Tuning a nanobody against a Roadblock/LAMTOR2 domain

The target was a Roadblock/LAMTOR2 domain-containing protein from unclassified Theionarchaea: MDLEEVNQTLNELRESVHGVRGSFLAKKDSVITEDQCSSEYISSTLFFLVDQIRNSSKDVTSLVFQAEDRFTAFVFEDYILGVVSEGSTNVPFLGLLAGRVLREFNGHL

The starting binder was a 115-residue nanobody: QLQLVESGGGLVQAGGSMRLSCAASRNEKLVEAGWHRQAPGKQRELVAKILLALTYVADSVKGRFTISRDNTKNTVYLQMNSLKVEDTAVYYCAATIFEGEYYYWGQGTQVTVSS

Co-folded model of the target and the binder:
Amino acid sequence: MDLEEVNQTLNELRESVHGVRGSFLAKKDSVITEDQCSSEYISSTLFFLVDQIRNSSKDVTSLVFQAEDRFTAFVFEDYILGVVSEGSTNVPFLGLLAGRVLREFNGHL
Amino acid sequence: QLQLVESGGGLVQAGGSMRLSCAASRNEKLVEAGWHRQAPGKQRELVAKILLALTYVADSVKGRFTISRDNTKNTVYLQMNSLKVEDTAVYYCAATIFEGEYYYWGQGTQVTVSS
Repeated sequence: MDLEEVNQTLNELRESVHGVRGSFLAKKDSVITEDQCSSEYISSTLFFLVDQIRNSSKDVTSLVFQAEDRFTAFVFEDYILGVVSEGSTNVPFLGLLAGRVLREFNGHL
Repeated sequence: QLQLVESGGGLVQAGGSMRLSCAASRNEKLVEAGWHRQAPGKQRELVAKILLALTYVADSVKGRFTISRDNTKNTVYLQMNSLKVEDTAVYYCAATIFEGEYYYWGQGTQVTVSS
């Protein structure tokens, strides 16, 4: 799986889920790609938080932050898929898609 | 309650093209969708599948078949080009939905390739 395929998957996520404004994919401490989303401060902060939670022997599958927009980080293995969306976005649908996408990335990235 | 509705099958000459379509009966959001086929006397085999922009196409049809998705219509397509007699089979749409972890199947559509 190459970077163009990953980037197009993020583009289609935005087009398939009403209210999604952008997203990014990161692996460990490295941002892989972004779609309509600046991940610079968000990704490093998220990896720090995930590491702290895992160091306490707890697992984490998602983190949700509500500000002007909603930011949801989906976590699987060493991957984080961060999604910026409107408050009206269907979170259960977004979560199902994100989980399937992350499992595919982990198996083929 | 969910039904997958296939369309586009029929008779076609070898070397020809055909496009199959699949949609949920009540326009449910599909998570992962794909096409399987079963020729007489053979096991059902995966032909192609799609999850957003992530696609898989079986080696036996790679370069000839293309799977695609129309997000606005929640419809999945299988474009079949350079058809061969050995592509003759019943083609089944299969998908998982937003709220289910179950795999749903269509009733199948016959594709017959004549020489």

The site was mostly helical. It combined hydrophobic target residues (Leu13, Phe93, Leu96, Leu97, Val101, Phe105) with polar and charged ones (Thr9, Glu12, Ser16, Arg100, Glu104), and the nanobody met it with all three binding loops, CDR1 to CDR3. Residues are numbered sequentially along each chain, not by an antibody scheme. All structures and outcomes were computed rather than measured.

Each mutant was made from the best design so far, the incumbent, and compared with it. Mutations were always in the binder, and the residues they touched belonged to the target.

The first mutant combined Glu99→Asp and Tyr103→Asp in CDR3, where neither original residue had a steady contact. Here the pair raised predicted binding and became the incumbent. Neither aspartate touched the target steadily either, but binder Leu52 gained packing against target Leu97, and the backbone of binder Gly100 hydrogen-bonded to target Arg100. The benefit may have been indirect, through how the loops settled.

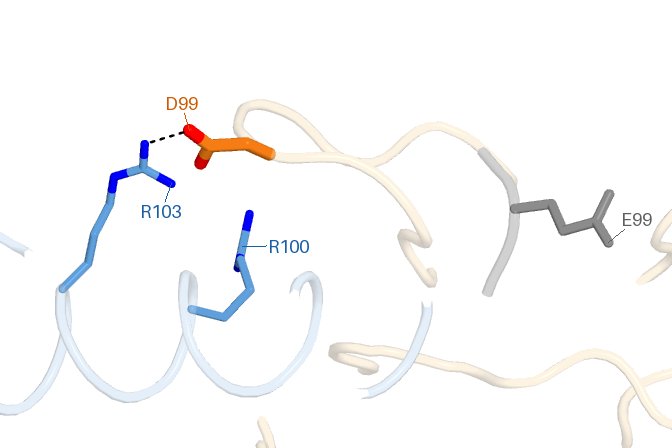
Glu99→Asp near target Arg100 and Arg103, with the old binder laid onto the new pose, the old side chain gray, the new one orange and target residues blue. The close-ups each come from a single predicted structure, whose polar contacts are dashed; the text goes by what most predictions agree on, which may be fewer bonds.

Next came Phe98→Gln and Glu101→Leu, also in CDR3. Phe98 only grazed target Arg100, and Glu101 had no steady partner. The change greatly helped predicted binding, and both mutations were kept. In a shifted pose, Gln98 hydrogen-bonded to the backbone of target Ser16 and lay against Phe93, while Leu101 covered target Pro92 and Phe93. Binder Thr96 and Asp99 gained hydrogen bonds to target Arg100 and Asn90, respectively. A polar anchor beside hydrophobic packing probably suited this patch, though neither mutation was tested alone.

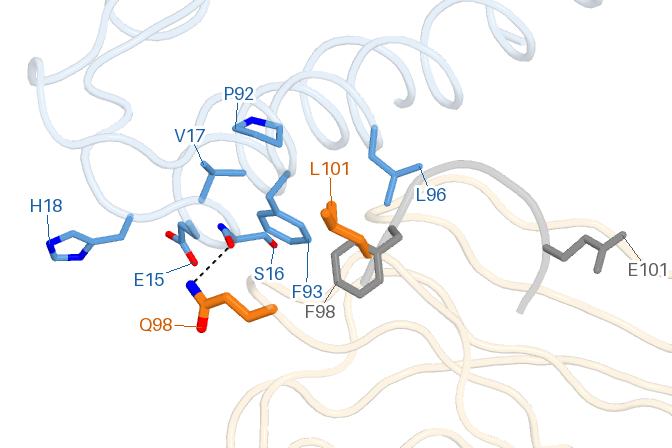
Phe98→Gln and Glu101→Leu near target Ser16, Pro92 and Phe93, with the old binder laid onto the new pose.

Leu54→Phe in CDR2 was paired with Ile97→Phe in CDR3. Leu54 sat among target Met1, Thr9, Glu104 and Phe105, while Ile97 brushed Phe93. The pair was predicted to be strongly unfavorable for binding and was dropped. Phe54 traded Thr9 and Phe105 for target Glu5 and His108, and Phe97 gained nothing. The rigid ring may have fitted poorly where leucine had nestled, although CDR3 also lost contacts.

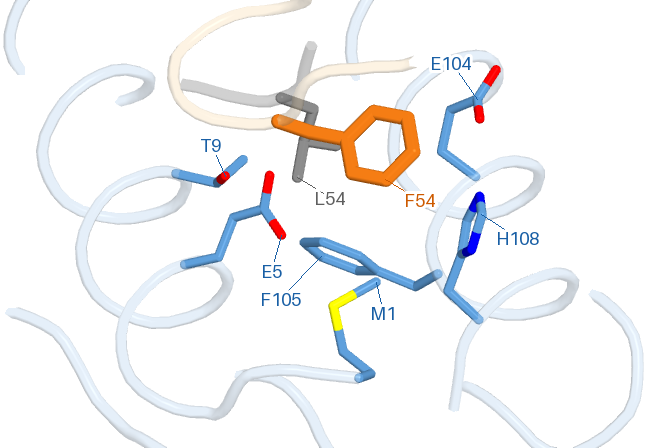
Leu54→Phe among target Met1, Glu5, Thr9, Glu104, Phe105 and His108.

Lys29→His in CDR1 and Gln98→Thr replaced residues that both rested on target Ser16, with Gln98 also bonding to its backbone and touching Phe93. Here the mutations sharply lowered predicted binding, so the incumbent stayed. His29 had no steady contact and Thr98 only skimmed Phe93. Both side chains were probably too short to reach Ser16.

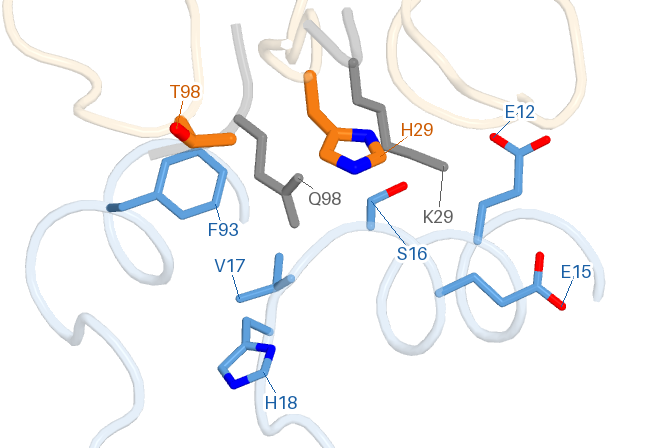
Gln98→Thr and Lys29→His near target Glu12, Ser16, His18 and Phe93.

Another mutant carried Lys29→Arg, Leu54→Arg and Asp99→Tyr. The old residues had touched target Ser16, the patch around Phe105, and Asn90, respectively. The triple change badly hurt predicted binding and was discarded. The complex could not be modelled with confidence, leaving no contacts to interpret. A charge in the partly hydrophobic surroundings of position 54 was one plausible cost.

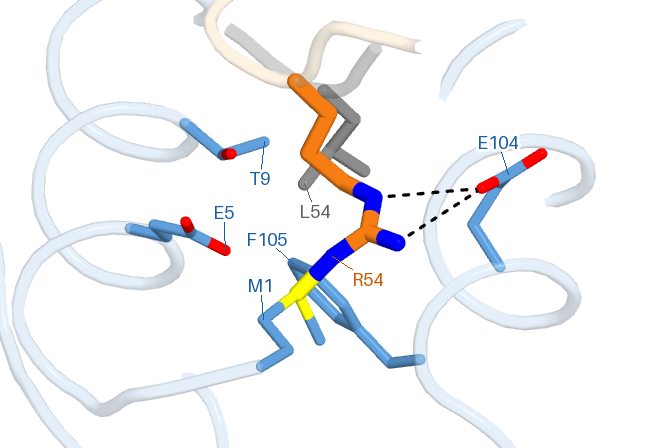
Leu54→Arg with target Met1, Glu5, Thr9, Glu104 and Phe105.

Glu32→Tyr altered a CDR1 residue that lay against target Arg100 and formed a salt bridge with it. The mutation was roughly neutral for predicted binding, and the incumbent kept Glu32. Tyr32 still leaned on Arg100, and a hydrogen bond to target Glu12 passed from binder Asn71 to the backbone of binder Ala53. The salt bridge seemed replaceable, perhaps because an aromatic ring is also a good neighbor for arginine.

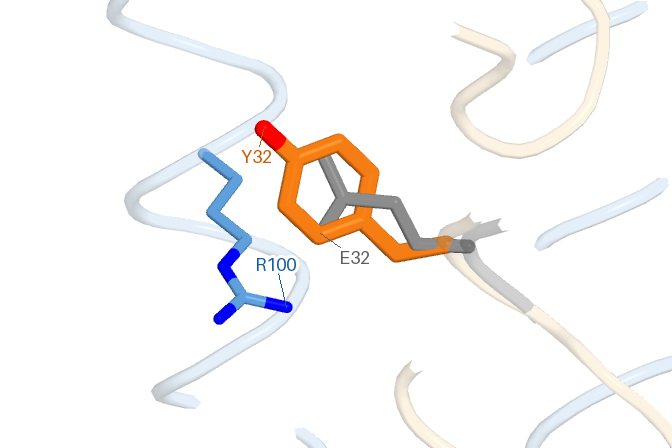
Glu32→Tyr beside target Arg100.

Lys29→Arg and Asp99→Tyr were then tried with Leu54 intact, again replacing the partners of target Ser16 and Asn90. Here the pair lowered predicted binding steeply and was rejected. Arg29 made a salt bridge with target Glu15 and hydrogen bonds to Ser16 and the Glu15 backbone, while Tyr99 touched Asn90 without bonding to it. However, binder Gln98 lost target Phe93, and binder Leu101 lost Pro92. The new polar contacts apparently did not repay the looser CDR3 packing.

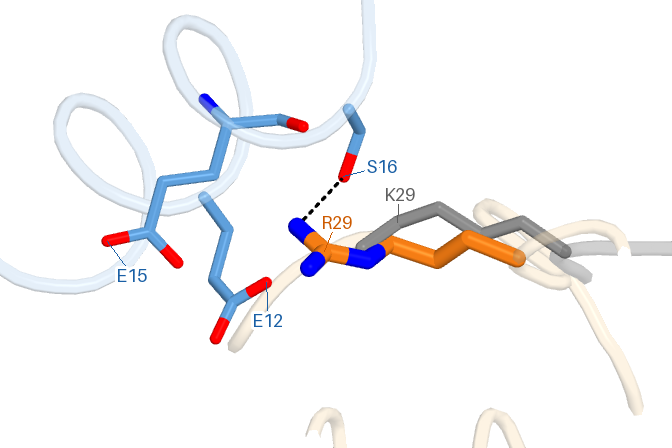
Lys29→Arg beside target Glu12, Glu15 and Ser16.

Leu52→Ile and Ala53→Lys changed neighbors in CDR2. Leu52 lay on target Thr9, Glu12 and Leu13, and Ala53 on Gln8 and Thr9. The change severely hurt predicted binding and was not kept. No reliable pose emerged, so any explanation is tentative: this close approach to the helix may have left no room for a long lysine or a differently branched isoleucine.

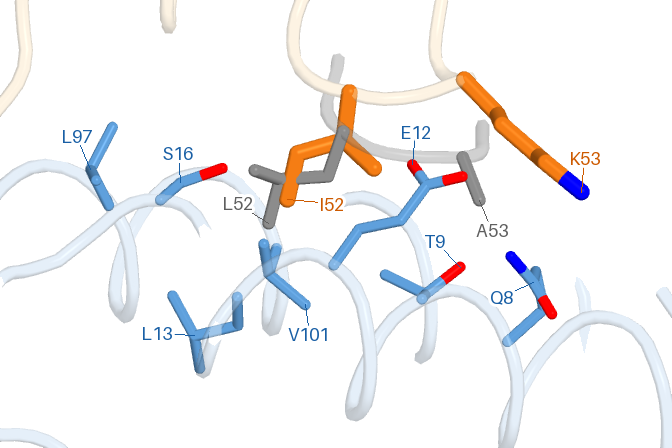
Leu52→Ile and Ala53→Lys with target Gln8, Thr9, Glu12 and Leu13.

Lys29→Arg and Asp99→Tyr returned alongside Leu101→Glu, altering the contacts with target Ser16, Asn90, and Pro92 and Phe93, respectively. The combination was highly unfavorable for predicted binding, and the incumbent stood. The pose moved: Arg29 bonded to the Ser16 backbone in place of binder Gln98, Tyr99 reached target Gly99 and Arg103, and Glu101 had no steady contact. Glutamate probably suited the hydrophobic patch poorly, but the other two mutations had already fared badly without it.

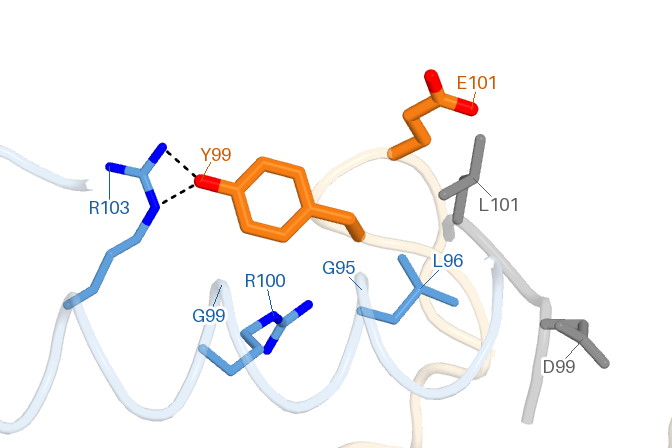
Asp99→Tyr and Leu101→Glu near target Leu96, Gly99 and Arg103, with the old binder laid onto the new pose.

Ile97→Leu and Asp99→Glu followed. Ile97 had only brushed target Phe93, and Asp99 had hydrogen-bonded to Asn90. Here the mutations greatly lowered predicted binding and were set aside. Leu97 and Glu99 made the same contacts as their predecessors, so the contacts did not explain the loss.

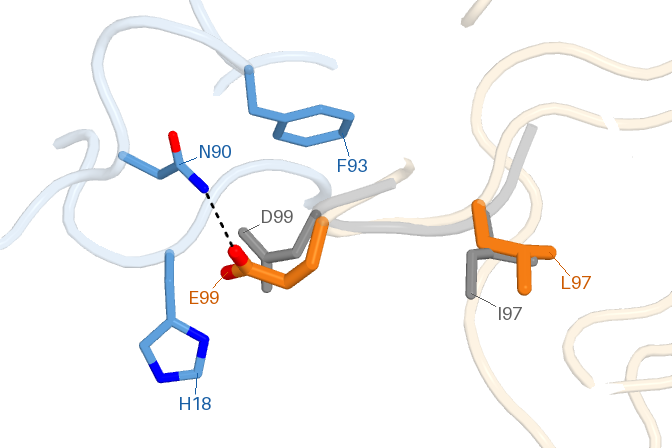
Asp99→Glu and Ile97→Leu near target His18, Asn90 and Phe93.

Leu51→Tyr changed a CDR2 residue seated against target Arg100 and Val101. This single change hurt predicted binding heavily, so Leu51 stayed. Tyr51 kept Arg100 but lost Val101. Binder Lys49 lost its salt bridge with target Glu104 and came near the like-charged Arg100, while binder Leu54 left target Thr9. The larger ring seemed to unsettle the surrounding interface.

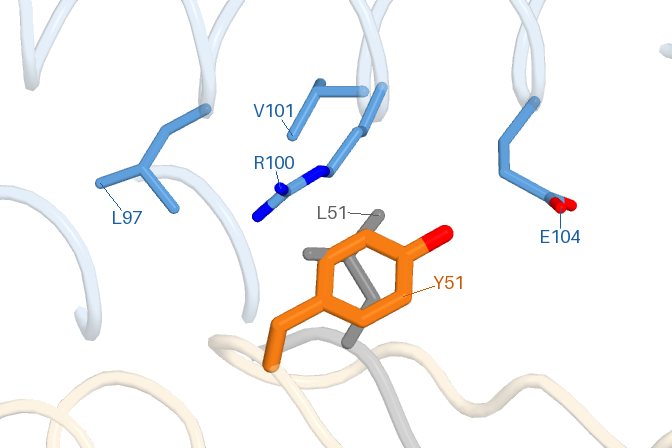
Leu51→Tyr among target Leu97, Arg100, Val101 and Glu104.

Gly100→Glu added a side chain where CDR3 made only glancing contact with target Phe93 and Leu96. The mutation was favorable for predicted binding and gave a new incumbent. Glu100 itself touched no more than glycine had. Binder Gln98 gained packing and a hydrogen bond with target His18 while leaving Phe93, and binder Asn71 and Asp99 lost their hydrogen bonds. Replacing flexible glycine may have adjusted the loop, though the contacts gave no clear answer.

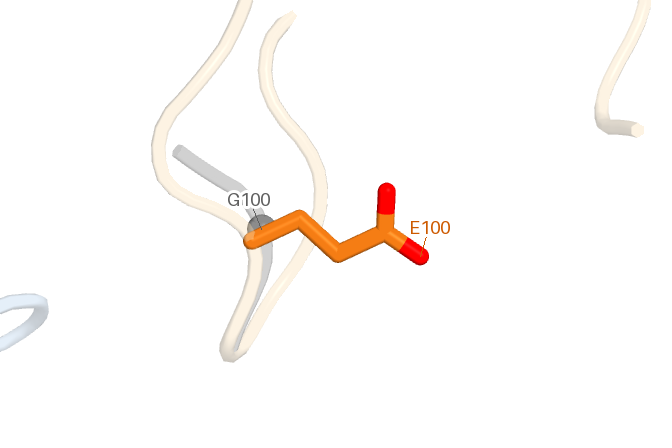
Gly100→Glu, with no target residue close enough to be drawn.

Lys29→Arg was next combined with Ile97→Thr. Lys29 now both touched and hydrogen-bonded to target Ser16, while Ile97 still grazed Phe93. Here the pair sharply lowered predicted binding and was dropped. Arg29 kept the packing without the bond, and Thr97 remained marginal. Binder Thr96 and Gln98 lost their bonds to target Arg100 and Ser16, and binder Leu101 left Pro92. Ile97 may have supported the shape of CDR3, but its role was not isolated.

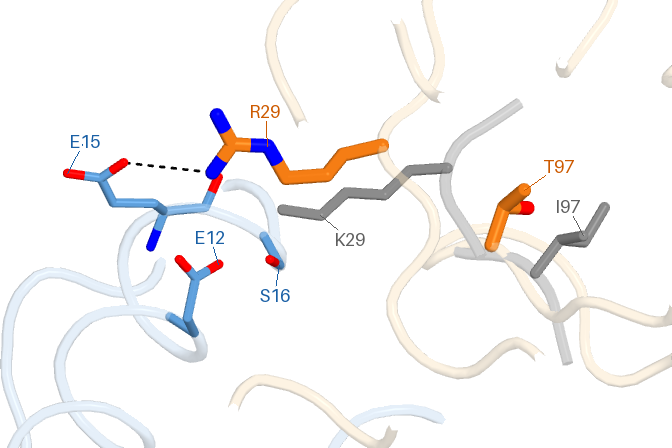
Lys29→Arg and Ile97→Thr with target Glu12, Glu15 and Ser16.

Leu54→Met, Tyr56→Thr and Thr96→Leu came together. Leu54 touched target Met1, Thr9, Glu104 and Phe105, Tyr56 had no steady partner, and Thr96 hydrogen-bonded to Arg100. The change helped predicted binding, and all three entered the incumbent. Met54 kept leucine's partners and added target Glu5 and Val101, while Thr56 just reached Glu104. The binder's new Leu96 settled against the target's Phe93, Leu96 and Arg100, and binder Asp99 regained Asn90. Broader nonpolar packing was the likely benefit, though the credit could not be divided.

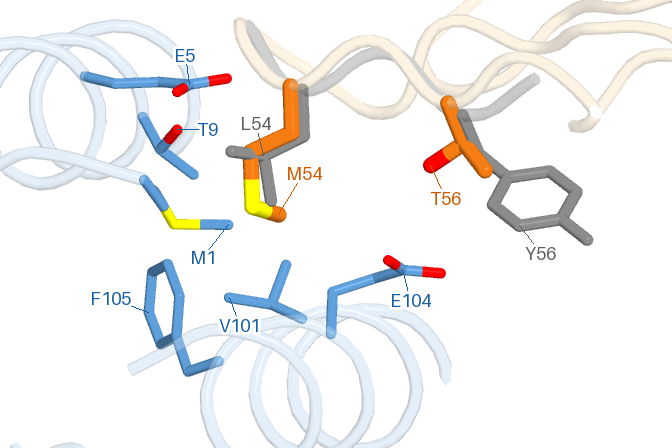
Leu54→Met and Tyr56→Thr near target Met1, Glu5, Thr9, Val101, Glu104 and Phe105.

Asp99→Ile and Glu100→Tyr replaced two CDR3 acids, the former bonded to target Asn90 and the latter skimming target Phe93 and Leu96. The pair was strongly unfavorable for predicted binding and was rejected. Neither new residue found a steady contact. Losing the Asn90 bond had been tolerated before, so hydrophobic side chains left without partners, or the lost negative charge, may also have mattered.

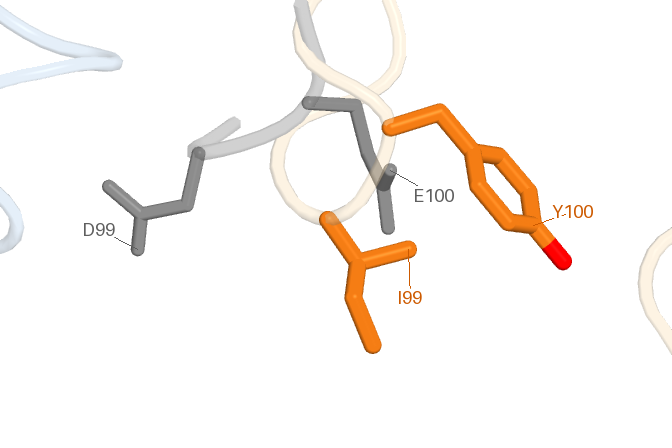
Asp99→Ile and Glu100→Tyr, with the old binder laid onto the new pose and no target residue close enough to be drawn.

Glu32→Arg and Ala53→Gly changed the salt-bridge partner of target Arg100 and the methyl group resting on Gln8 and Thr9. Here the mutations greatly lowered predicted binding, and the incumbent remained. Arg32 put a positive charge against Arg100, Gly53 only brushed target Glu12, and binder Met54 lost target Glu5. Since tyrosine had been tolerated at position 32, repulsion or the missing methyl was a likelier cause than the lost salt bridge.

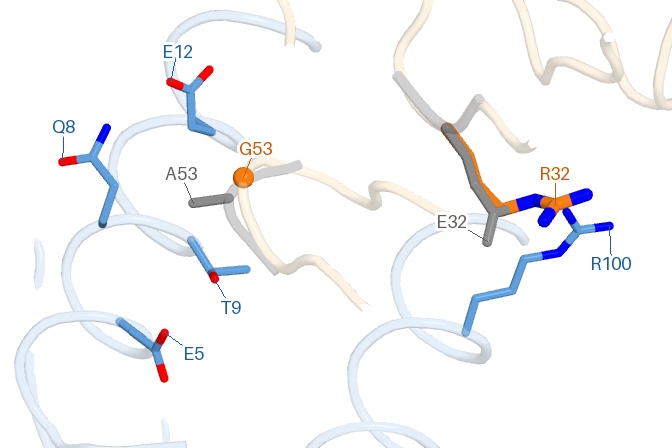
Ala53→Gly and Glu32→Arg with target Glu5, Gln8, Thr9, Glu12 and Arg100.

The best design therefore carried Leu54→Met, Tyr56→Thr, Thr96→Leu, Phe98→Gln, Glu99→Asp, Gly100→Glu, Glu101→Leu and Tyr103→Asp. Its interface was confidently modelled, and it was predicted to bind far better than the start.

Its sequence was: QLQLVESGGGLVQAGGSMRLSCAASRNEKLVEAGWHRQAPGKQRELVAKILLAMTTVADSVKGRFTISRDNTKNTVYLQMNSLKVEDTAVYYCAALIQDELYDYWGQGTQVTVSS

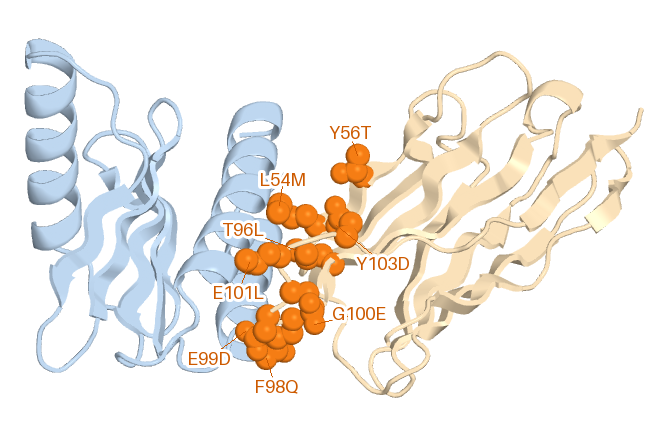
The final complex, with the target pale blue, the binder pale orange and the side chains that differ from the start as orange spheres.

Overall, the predictions favored nonaromatic, hydrophobic side chains in two areas. In CDR2, Leu51, Leu52, the small Ala53 and the flexible Met54 covered the target surface around Thr9, Leu13, Val101 and Phe105. In CDR3, leucines at 96 and 101 met the target's Pro92, Phe93 and Leu96. Polar contacts completed the best model: binder Lys29 paired with target Glu12 and Ser16, binder Gln98 with the Ser16 backbone, binder Asp99 with Asn90, binder Lys49 with Glu104, and binder Glu32 and Asp103 with Arg100. Glutamate was also preferred to glycine at binder position 100, despite making little contact.

The predictions disfavored tyrosine at binder position 51. Less certainly, because these mutations came in groups, they also argued against phenylalanine or arginine at 54, positive charge at 32, an acid at 101, and replacing Lys29, Leu52, Ala53, Ile97, Gln98 or Asp99, even with the similar residues tried.